Varying the interface of a nanobody against a TusA family sulfurtransferase

The starting design is a 116-residue nanobody modelled against a helix, neighbouring strands and adjoining loops of its target, a TusA family sulfurtransferase from Pseudomonadota. All structures and binding effects described here are computed rather than measured.

Target sequence: MRVSWLRRFRKRDPVPPAPVVTRDIELPGLGSITVSRSIDCTGDSCPRPQLLTMKTLEQMREGEIMELLSDNPASVEAIPAMMLVLYSTHLATIKGDGGWRIYVRKGL

Starting design: QLQLVESGGGLVQAGGSLRLSCTASGSTLNMGWFRQGPGKEREFVAYIFGYDGTTYYADSVKGRFTISRDNAKNTLYLQMNSLKSEDTAVYYCAAISRSNLSPMVWGKGTRVTVSS

Predicted complex (target, then binder):
Amino acid sequence: MRVSWLRRFRKRDPVPPAPVVTRDIELPGLGSITVSRSIDCTGDSCPRPQLLTMKTLEQMREGEIMELLSDNPASVEAIPAMMLVLYSTHLATIKGDGGWRIYVRKGL
Amino acid sequence: QLQLVESGGGLVQAGGSLRLSCTASGSTLNMGWFRQGPGKEREFVAYIFGYDGTTYYADSVKGRFTISRDNAKNTLYLQMNSLKSEDTAVYYCAAISRSNLSPMVWGKGTRVTVSS
Repeated sequence: MRVSWLRRFRKRDPVPPAPVVTRDIELPGLGSITVSRSIDCTGDSCPRPQLLTMKTLEQMREGEIMELLSDNPASVEAIPAMMLVLYSTHLATIKGDGGWRIYVRKGL
Repeated sequence: QLQLVESGGGLVQAGGSLRLSCTASGSTLNMGWFRQGPGKEREFVAYIFGYDGTTYYADSVKGRFTISRDNAKNTLYLQMNSLKSEDTAVYYCAAISRSNLSPMVWGKGTRVTVSS
């Protein structure tokens, strides 16, 4: 995508690149998956978790999986449907002590 | 490789109903329906997110279409009510295998034609 307004928008967002991690995680009912990115959006309100997720997916290769941590219910509810618009795949949303862990894969 | 077979398409008058079916050859996680109308790109219609069973619909079909599935039969359904001519399309089933979380797999499609 080479539209100038999109480049200006992305340059102005206070969104650091997600660190590249590689770790296996056991998910109830789904077994083991390999996570390559993890972003922590605890304490963030809409739309920051969604924006960070979109930017992280842009950095990922097809088939890679990311983890998102969020304690904002509205953001958590929005992420699965947003994945369809971004041509990506929601795999799991897991509630824990103080928030949710969300797992998505780049690509459909 | 997961395989999907759609059925239930056909010719129907506007205001009518159809039920589409999609049978999967194995256990699935996410499943959904997409469609491609004449001269248009394929678009999202309805989807079931497999981890919690949450459903999501395109705005153009909300209130008229209902997605559901029968896990015992590995079968996905789309109940289409109050059909409009703009619903004319080839409808594609799509799914992700639960066993290996492979990339999304597509059926060959079933044609739905809504006459005025």

Residues are numbered sequentially, without an antibody numbering scheme. On the target's helix, binder Phe44, Tyr47 and Phe49 gather around Leu84, and binder Tyr56 rests on Ala81. Phe49 also reaches target Pro80 and His90. Along the strands, binder Leu29 meets target Leu30, binder Tyr51 lies on Leu30, Ala92 and Ile94, and binder Ile96 meets Thr89. Hydrogen bonds link binder Asn30 to the His90 backbone, and the binder's backbone at Leu101, Ser102 and Met104 to target Arg105 or Leu108. This design is the first parent sequence, the one from which variants are made and against which they are judged.

Tyr51Asp in the binder is predicted to weaken binding greatly. The tyrosine covers target Leu30, Ala92 and Ile94 and hydrogen-bonds to the Pro28 backbone, whereas the variant cannot be placed reliably. A short, charged aspartate is probably a poor match for this nonpolar patch.

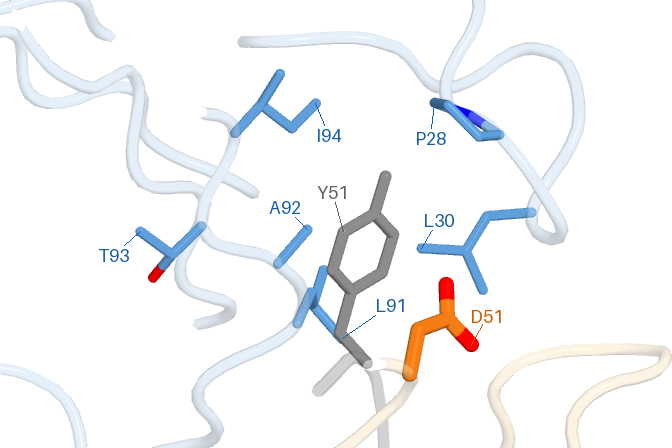
Tyr51Asp, with the old side chain gray, the new one orange, and target residues including Pro28, Leu30, Ala92 and Ile94 blue. These views use one predicted model apiece and draw its polar contacts as dashes; the discussion ignores those that don't recur across predictions.

According to the structural model, Tyr56His with Ile96Arg sharply decreases binding. The parent residues rest on target Ala81 and Thr89, respectively, and no dependable arrangement emerges for the variant. Both replacements make these contact points more polar, but either could be responsible.

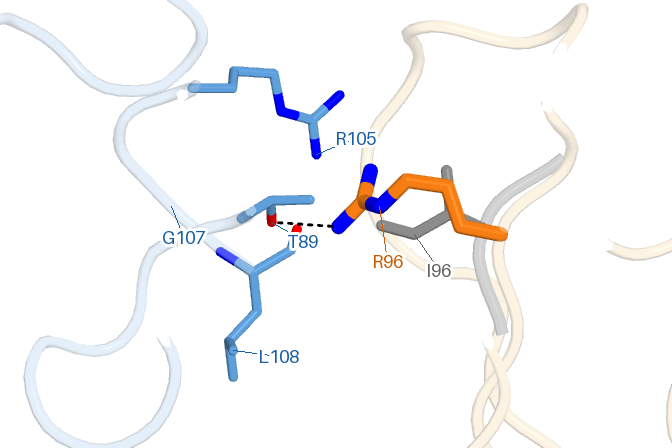
Ile96Arg beside target Thr89, Arg105 and Leu108.

The computed result for Ser102Arg is much weaker binding. Serine bonds through its backbone to target Arg105. Arginine has the same backbone groups, yet the binder's placement becomes uncertain, suggesting that a long, positive side chain is hard to accommodate near the target's own arginine.

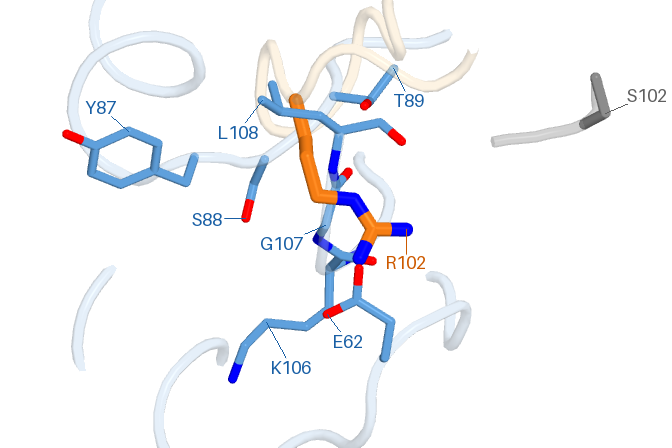
Ser102Arg laid onto the parent's pose, near target Glu62, Tyr87, Lys106 and Leu108.

With Tyr56Ile and Leu101Glu, the binder is expected to bind far less avidly. In the parent, Tyr56 touches target Ala81 and the Leu101 backbone bonds to target Arg105. Glutamate could in principle pair with that arginine, but there is no trustworthy complex to show it, and the two effects cannot be separated.

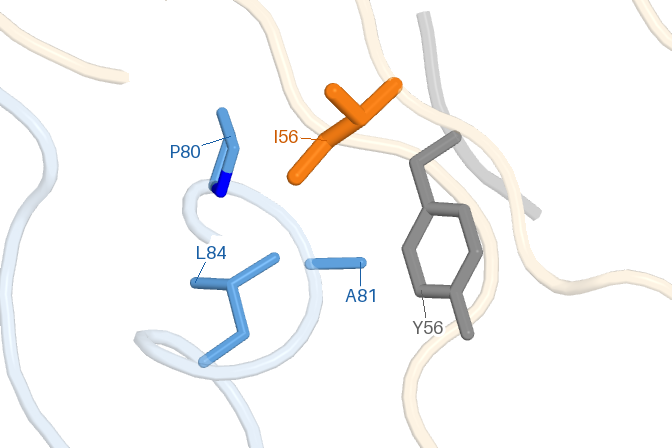
Tyr56Ile beside target Pro80, Ala81 and Leu84.

Phe49Leu greatly weakens predicted binding. The phenylalanine spans target Pro80, Leu84 and His90, bridging helix and strand, while the leucine variant has no well-defined position. Since leucine is also hydrophobic, the ring's reach and flat shape probably matter.

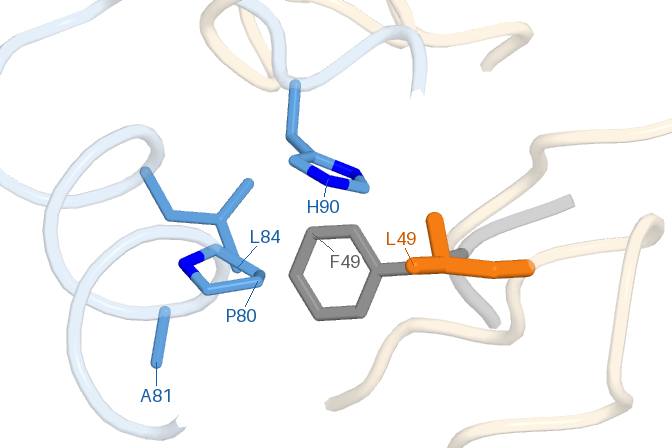
Phe49Leu superimposed on the parent's pose, with target Pro80, Leu84 and His90.

In the model, Tyr47Val together with Met104Ile decreases binding steeply. Tyr47 lies against target Leu84, and Met104 both packs against target Leu108 and shares a backbone hydrogen bond with it. The new contacts are unresolved. Valine may fall short of the helix, or branched isoleucine may disturb the backbone pairing.

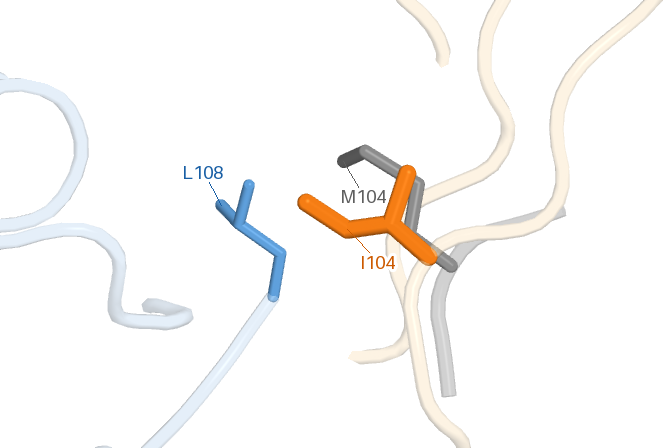
Met104Ile laid onto the parent's pose beside target Leu108.

For Asn30Ser with Tyr56Lys, the calculation gives much weaker binding. Binder Asn30 bonds to the target's His90 backbone and Tyr56 covers Ala81, but the variant finds no convincing fit. Serine may be unable to reproduce that bond, or lysine's charge may be unwelcome on the nonpolar helix face.

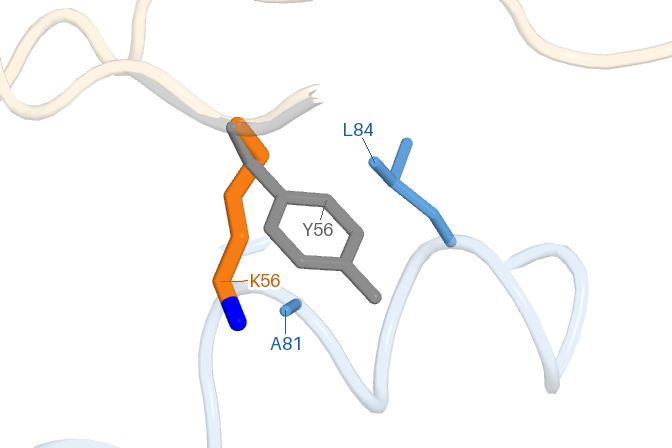
Tyr56Lys overlaid on the parent's pose, with target Ala81 and Leu84.

With Leu29Tyr, the prediction is that the binder may well bind more avidly. Tyrosine keeps leucine's contact with target Leu30, adds packing on Leu91 and hydrogen-bonds to the Leu91 backbone. A ring with a polar tip seems to suit a strand offering both nonpolar surface and a backbone partner.

Other contacts shift as well. Binder Tyr51 leaves target Leu30 and gains His90 and Thr93, binder Leu101 gains Leu91, and binder Ile96 loses its packing on Thr89. The design carrying Tyr29 becomes the parent sequence.

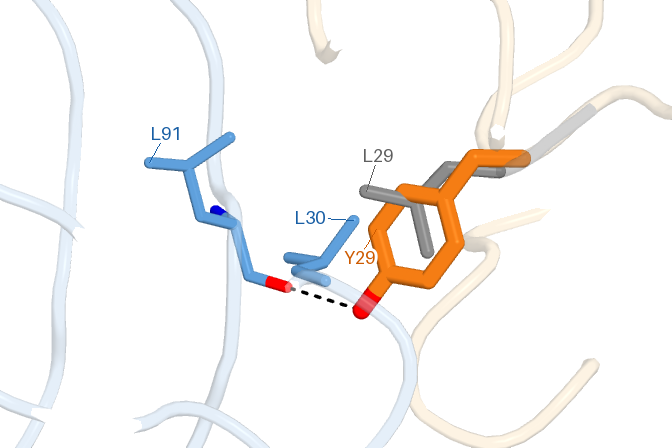
Leu29Tyr beside target Leu30 and Leu91.

Ile96Thr and Pro103Arg together are predicted to weaken binding severely relative to this parent. Ile96 only grazes target Thr89 and Arg105, as Pro103 does Arg105 and Leu108. Such light contacts do not explain why the variant lacks a reliable placement.

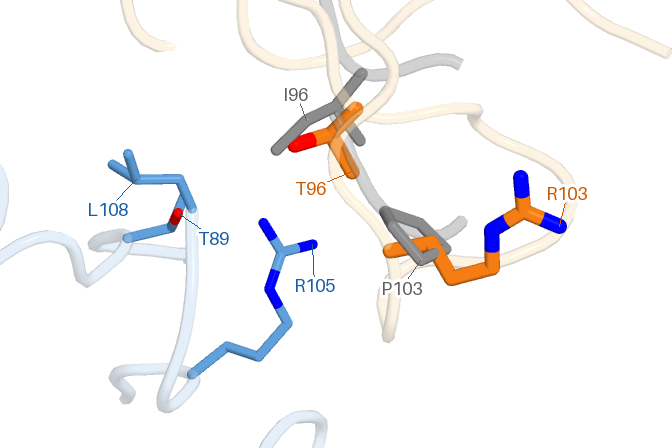
Ile96Thr and Pro103Arg with target Thr89, Arg105 and Leu108.

According to the model, Phe49Tyr with Met104Ala greatly decreases binding. In this parent, Phe49 sits on target Pro80 and His90, and Met104 pairs with target Leu108. Tyrosine adds a hydroxyl at one site and alanine removes most of the side chain at the other. The resulting complex is too uncertain to apportion the loss.

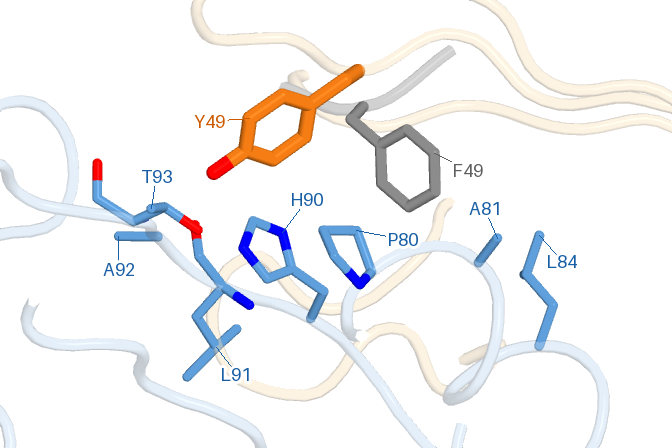
Phe49Tyr laid onto the parent's pose, among target residues including Pro80, Leu84, His90 and Ala92.

For Phe49Tyr alone, computed binding is also far weaker, so this replacement needs no help from Met104Ala to do harm. Its contacts cannot be assigned, but the site between target Pro80 and His90 may lack room or a bonding partner for the hydroxyl. Taken with Phe49Leu, this suggests a close fit to phenylalanine.

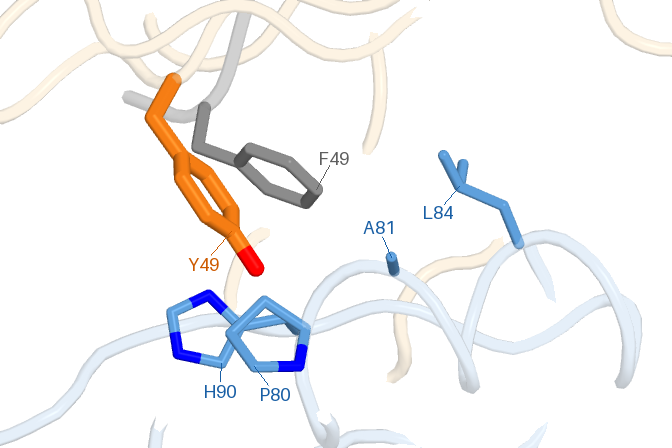
Phe49Tyr superimposed on the parent's pose, with target Pro80, Ala81, Leu84 and His90.

With Tyr29Pro and Phe49Leu, the binder is expected to hold the target much less avidly. No clear binding mode remains. Proline is unlikely to reproduce tyrosine's packing on target Leu30 and Leu91 or its hydrogen bond, but Phe49Leu, facing Pro80 and His90, is already damaging in the starting design and could suffice here.

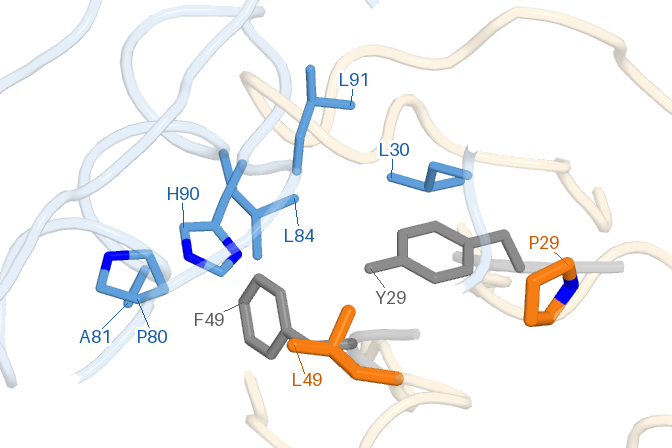
Tyr29Pro and Phe49Leu overlaid on the parent's pose, with target Leu30, Pro80, His90 and Leu91.

Pro103Arg on its own weakens predicted binding. Proline brushes target Arg105 and Leu108, whereas arginine keeps only a faint contact with Arg105. That small difference explains little. Proline's ring restricts the backbone, however, and may help shape the loop between the hydrogen-bonding binder residues Ser102 and Met104.

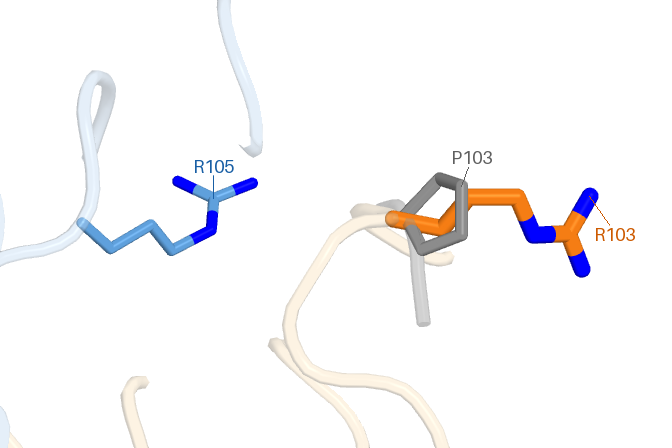
Pro103Arg near target Arg105, with the parent laid onto the variant's pose.

In the structural model, Tyr29Ala with Asn30Arg decreases binding drastically. Binder Tyr29 covers target Leu30 and Leu91 and bonds to the Leu91 backbone, while binder Asn30 bonds to the adjacent His90 backbone. The variant's position is left in doubt. Alanine has neither ring nor hydroxyl, and arginine is much longer than asparagine, so either could disrupt the fit along this strand.

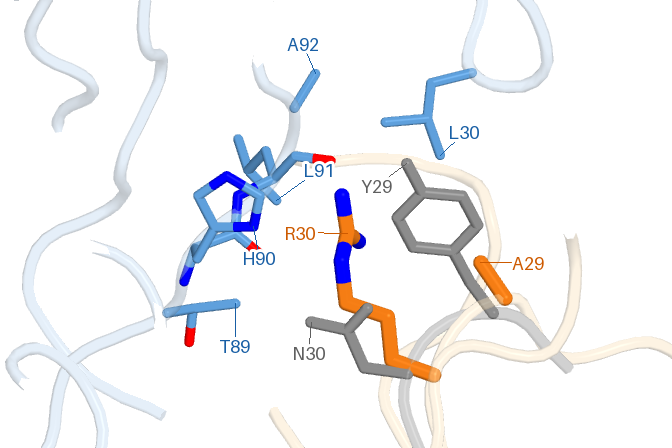
Tyr29Ala and Asn30Arg laid onto the parent's pose, with target Leu30, Thr89, His90 and Leu91.

For Arg98Gly, computed binding is essentially unaltered. Arginine and glycine alike make only glancing contact with target Gly29, so the long side chain apparently contributes little. The parent sequence keeps Arg98.

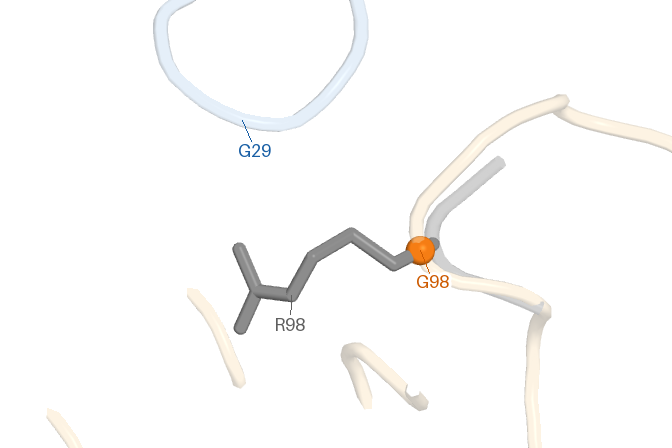
Arg98Gly beside target Gly29.

With Tyr47Met and Tyr51Leu, the binder is expected to bind far less avidly. In the parent, Tyr47 rests on target Leu84, and Tyr51 lies across target His90, Ala92 and Thr93 with a hydrogen bond to the Thr93 backbone. No credible arrangement is found for the variant. Both new side chains are hydrophobic, which suggests that the broad face of a ring, or the hydrogen bond at position 51, matters at one site or both.

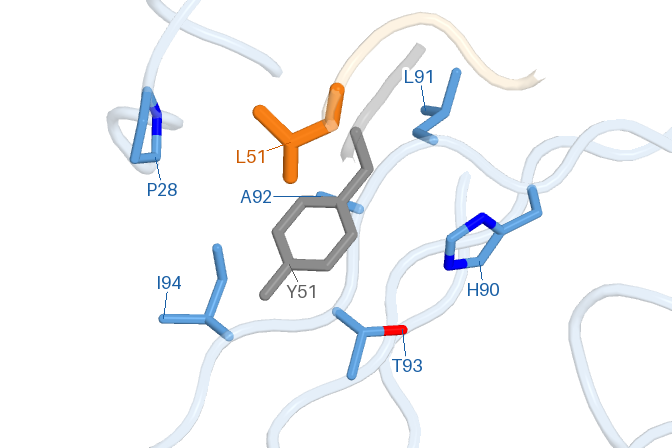
Tyr51Leu among target residues including His90, Ala92, Thr93 and Ile94.

Ile96Met and Met104Phe together greatly weaken predicted binding. Ile96 merely skims target Thr89 and Arg105, whereas Met104 has both packing and backbone pairing with target Leu108. The new contacts cannot be established. A rigid ring may fit less well than flexible methionine, but the replacement at position 96 could also be responsible.

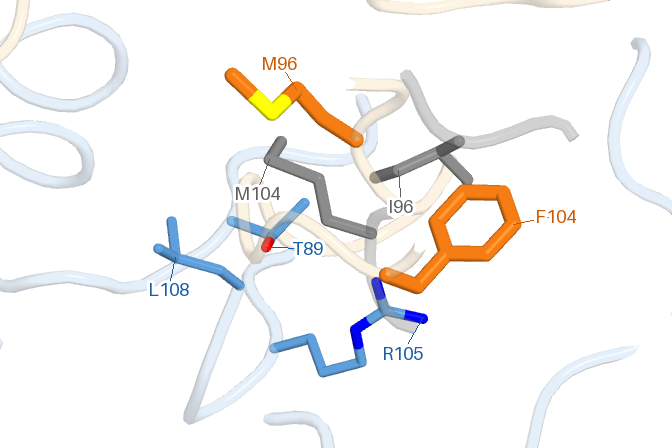
Ile96Met and Met104Phe superimposed on the parent's pose, with target Thr89, Arg105 and Leu108.

According to the structural model, Tyr51Trp with Tyr56Leu greatly increases binding. Tryptophan retains the packing on target His90, Ala92 and Thr93 and the hydrogen bond to the Thr93 backbone, and it extends to Pro28 and Ile94. Its double ring offers more flat surface than tyrosine while still carrying a hydrogen-bond donor.

Leucine at position 56 keeps the contact with target Ala81 but gives up the one that tyrosine makes with Leu84 in this parent, and binder Leu101 loses its packing on target Leu91. The wider coverage by tryptophan is a plausible source of the gain, although neither replacement is tested alone. Both join Tyr29 in the parent sequence.

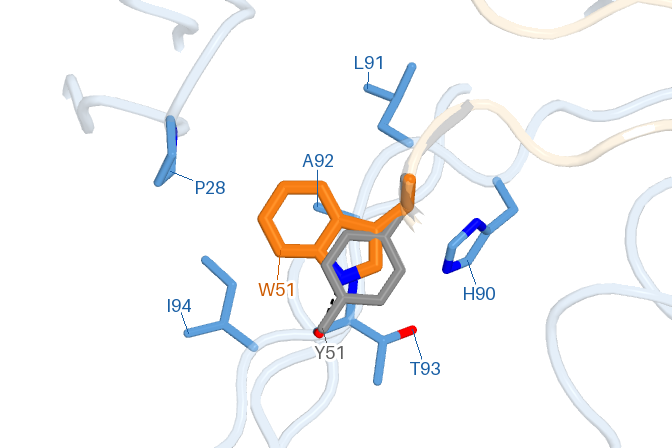
Tyr51Trp with target Pro28, His90, Ala92, Thr93 and Ile94.

The computed result for Pro103Ile is much weaker binding. Proline lightly touches target Arg105 and Leu108, and isoleucine only Arg105. Elsewhere, binder Asn30 gains a hydrogen bond to target Thr89 and binder Leu101 gains packing on target Ile33 and Leu91, but the backbone hydrogen bond between binder Met104 and target Leu108 disappears. Added contacts therefore do not guarantee a better design. As with Pro103Arg, the result suggests that proline helps hold this loop in a suitable shape, and the parent keeps it.

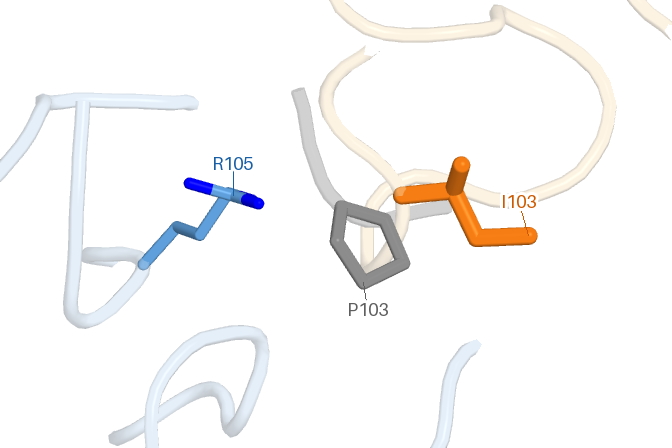
Pro103Ile near target Arg105, with the parent overlaid on the variant's pose.

The best design of the series carries Leu29Tyr, Tyr51Trp and Tyr56Leu. It is predicted to bind far better than the starting design, and its interface is modelled with confidence.

Final design: QLQLVESGGGLVQAGGSLRLSCTASGSTYNMGWFRQGPGKEREFVAYIFGWDGTTLYADSVKGRFTISRDNAKNTLYLQMNSLKSEDTAVYYCAAISRSNLSPMVWGKGTRVTVSS

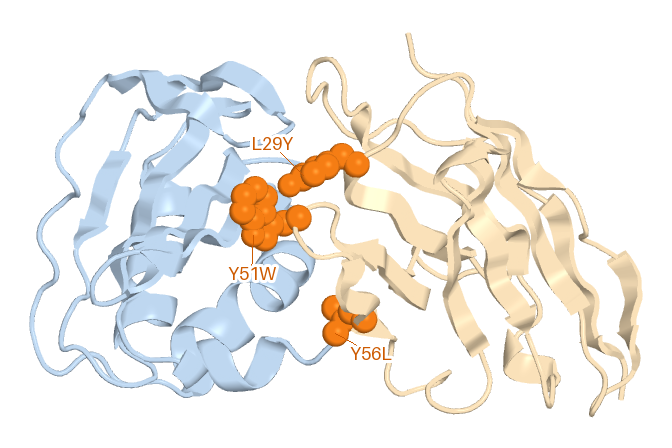
The whole final complex, with the target pale blue, the binder pale orange, and the side chains of binder Tyr29, Trp51 and Leu56 as orange spheres.

Along the target's strand from His90 to Ile94, the predictions favor aromatic side chains that can also hydrogen-bond to the backbone: tyrosine at binder position 29 and tryptophan at 51, the latter tested together with leucine at 56. Binder Asn30 supplies a further bond to the same strand. On the helix they favor nonpolar cover, with binder Phe44 and Tyr47 on target Leu84, Leu56 on target Ala81, and specifically phenylalanine at 49, between target Pro80 and His90. Binder residues 101 to 104 engage target Arg105 and Leu108 largely through their backbone, and fare best with a small serine at 102 and proline at 103.

The predictions argue against aspartate at 51, leucine or tyrosine at 49, arginine at 102, and arginine or isoleucine at 103. Every design that changes Asn30, Tyr47, Ile96, Leu101 or Met104 also fares poorly, so these binder residues are best retained, although that evidence comes only from paired replacements. Position 98, at the edge of the interface, can lose its side chain with little predicted effect.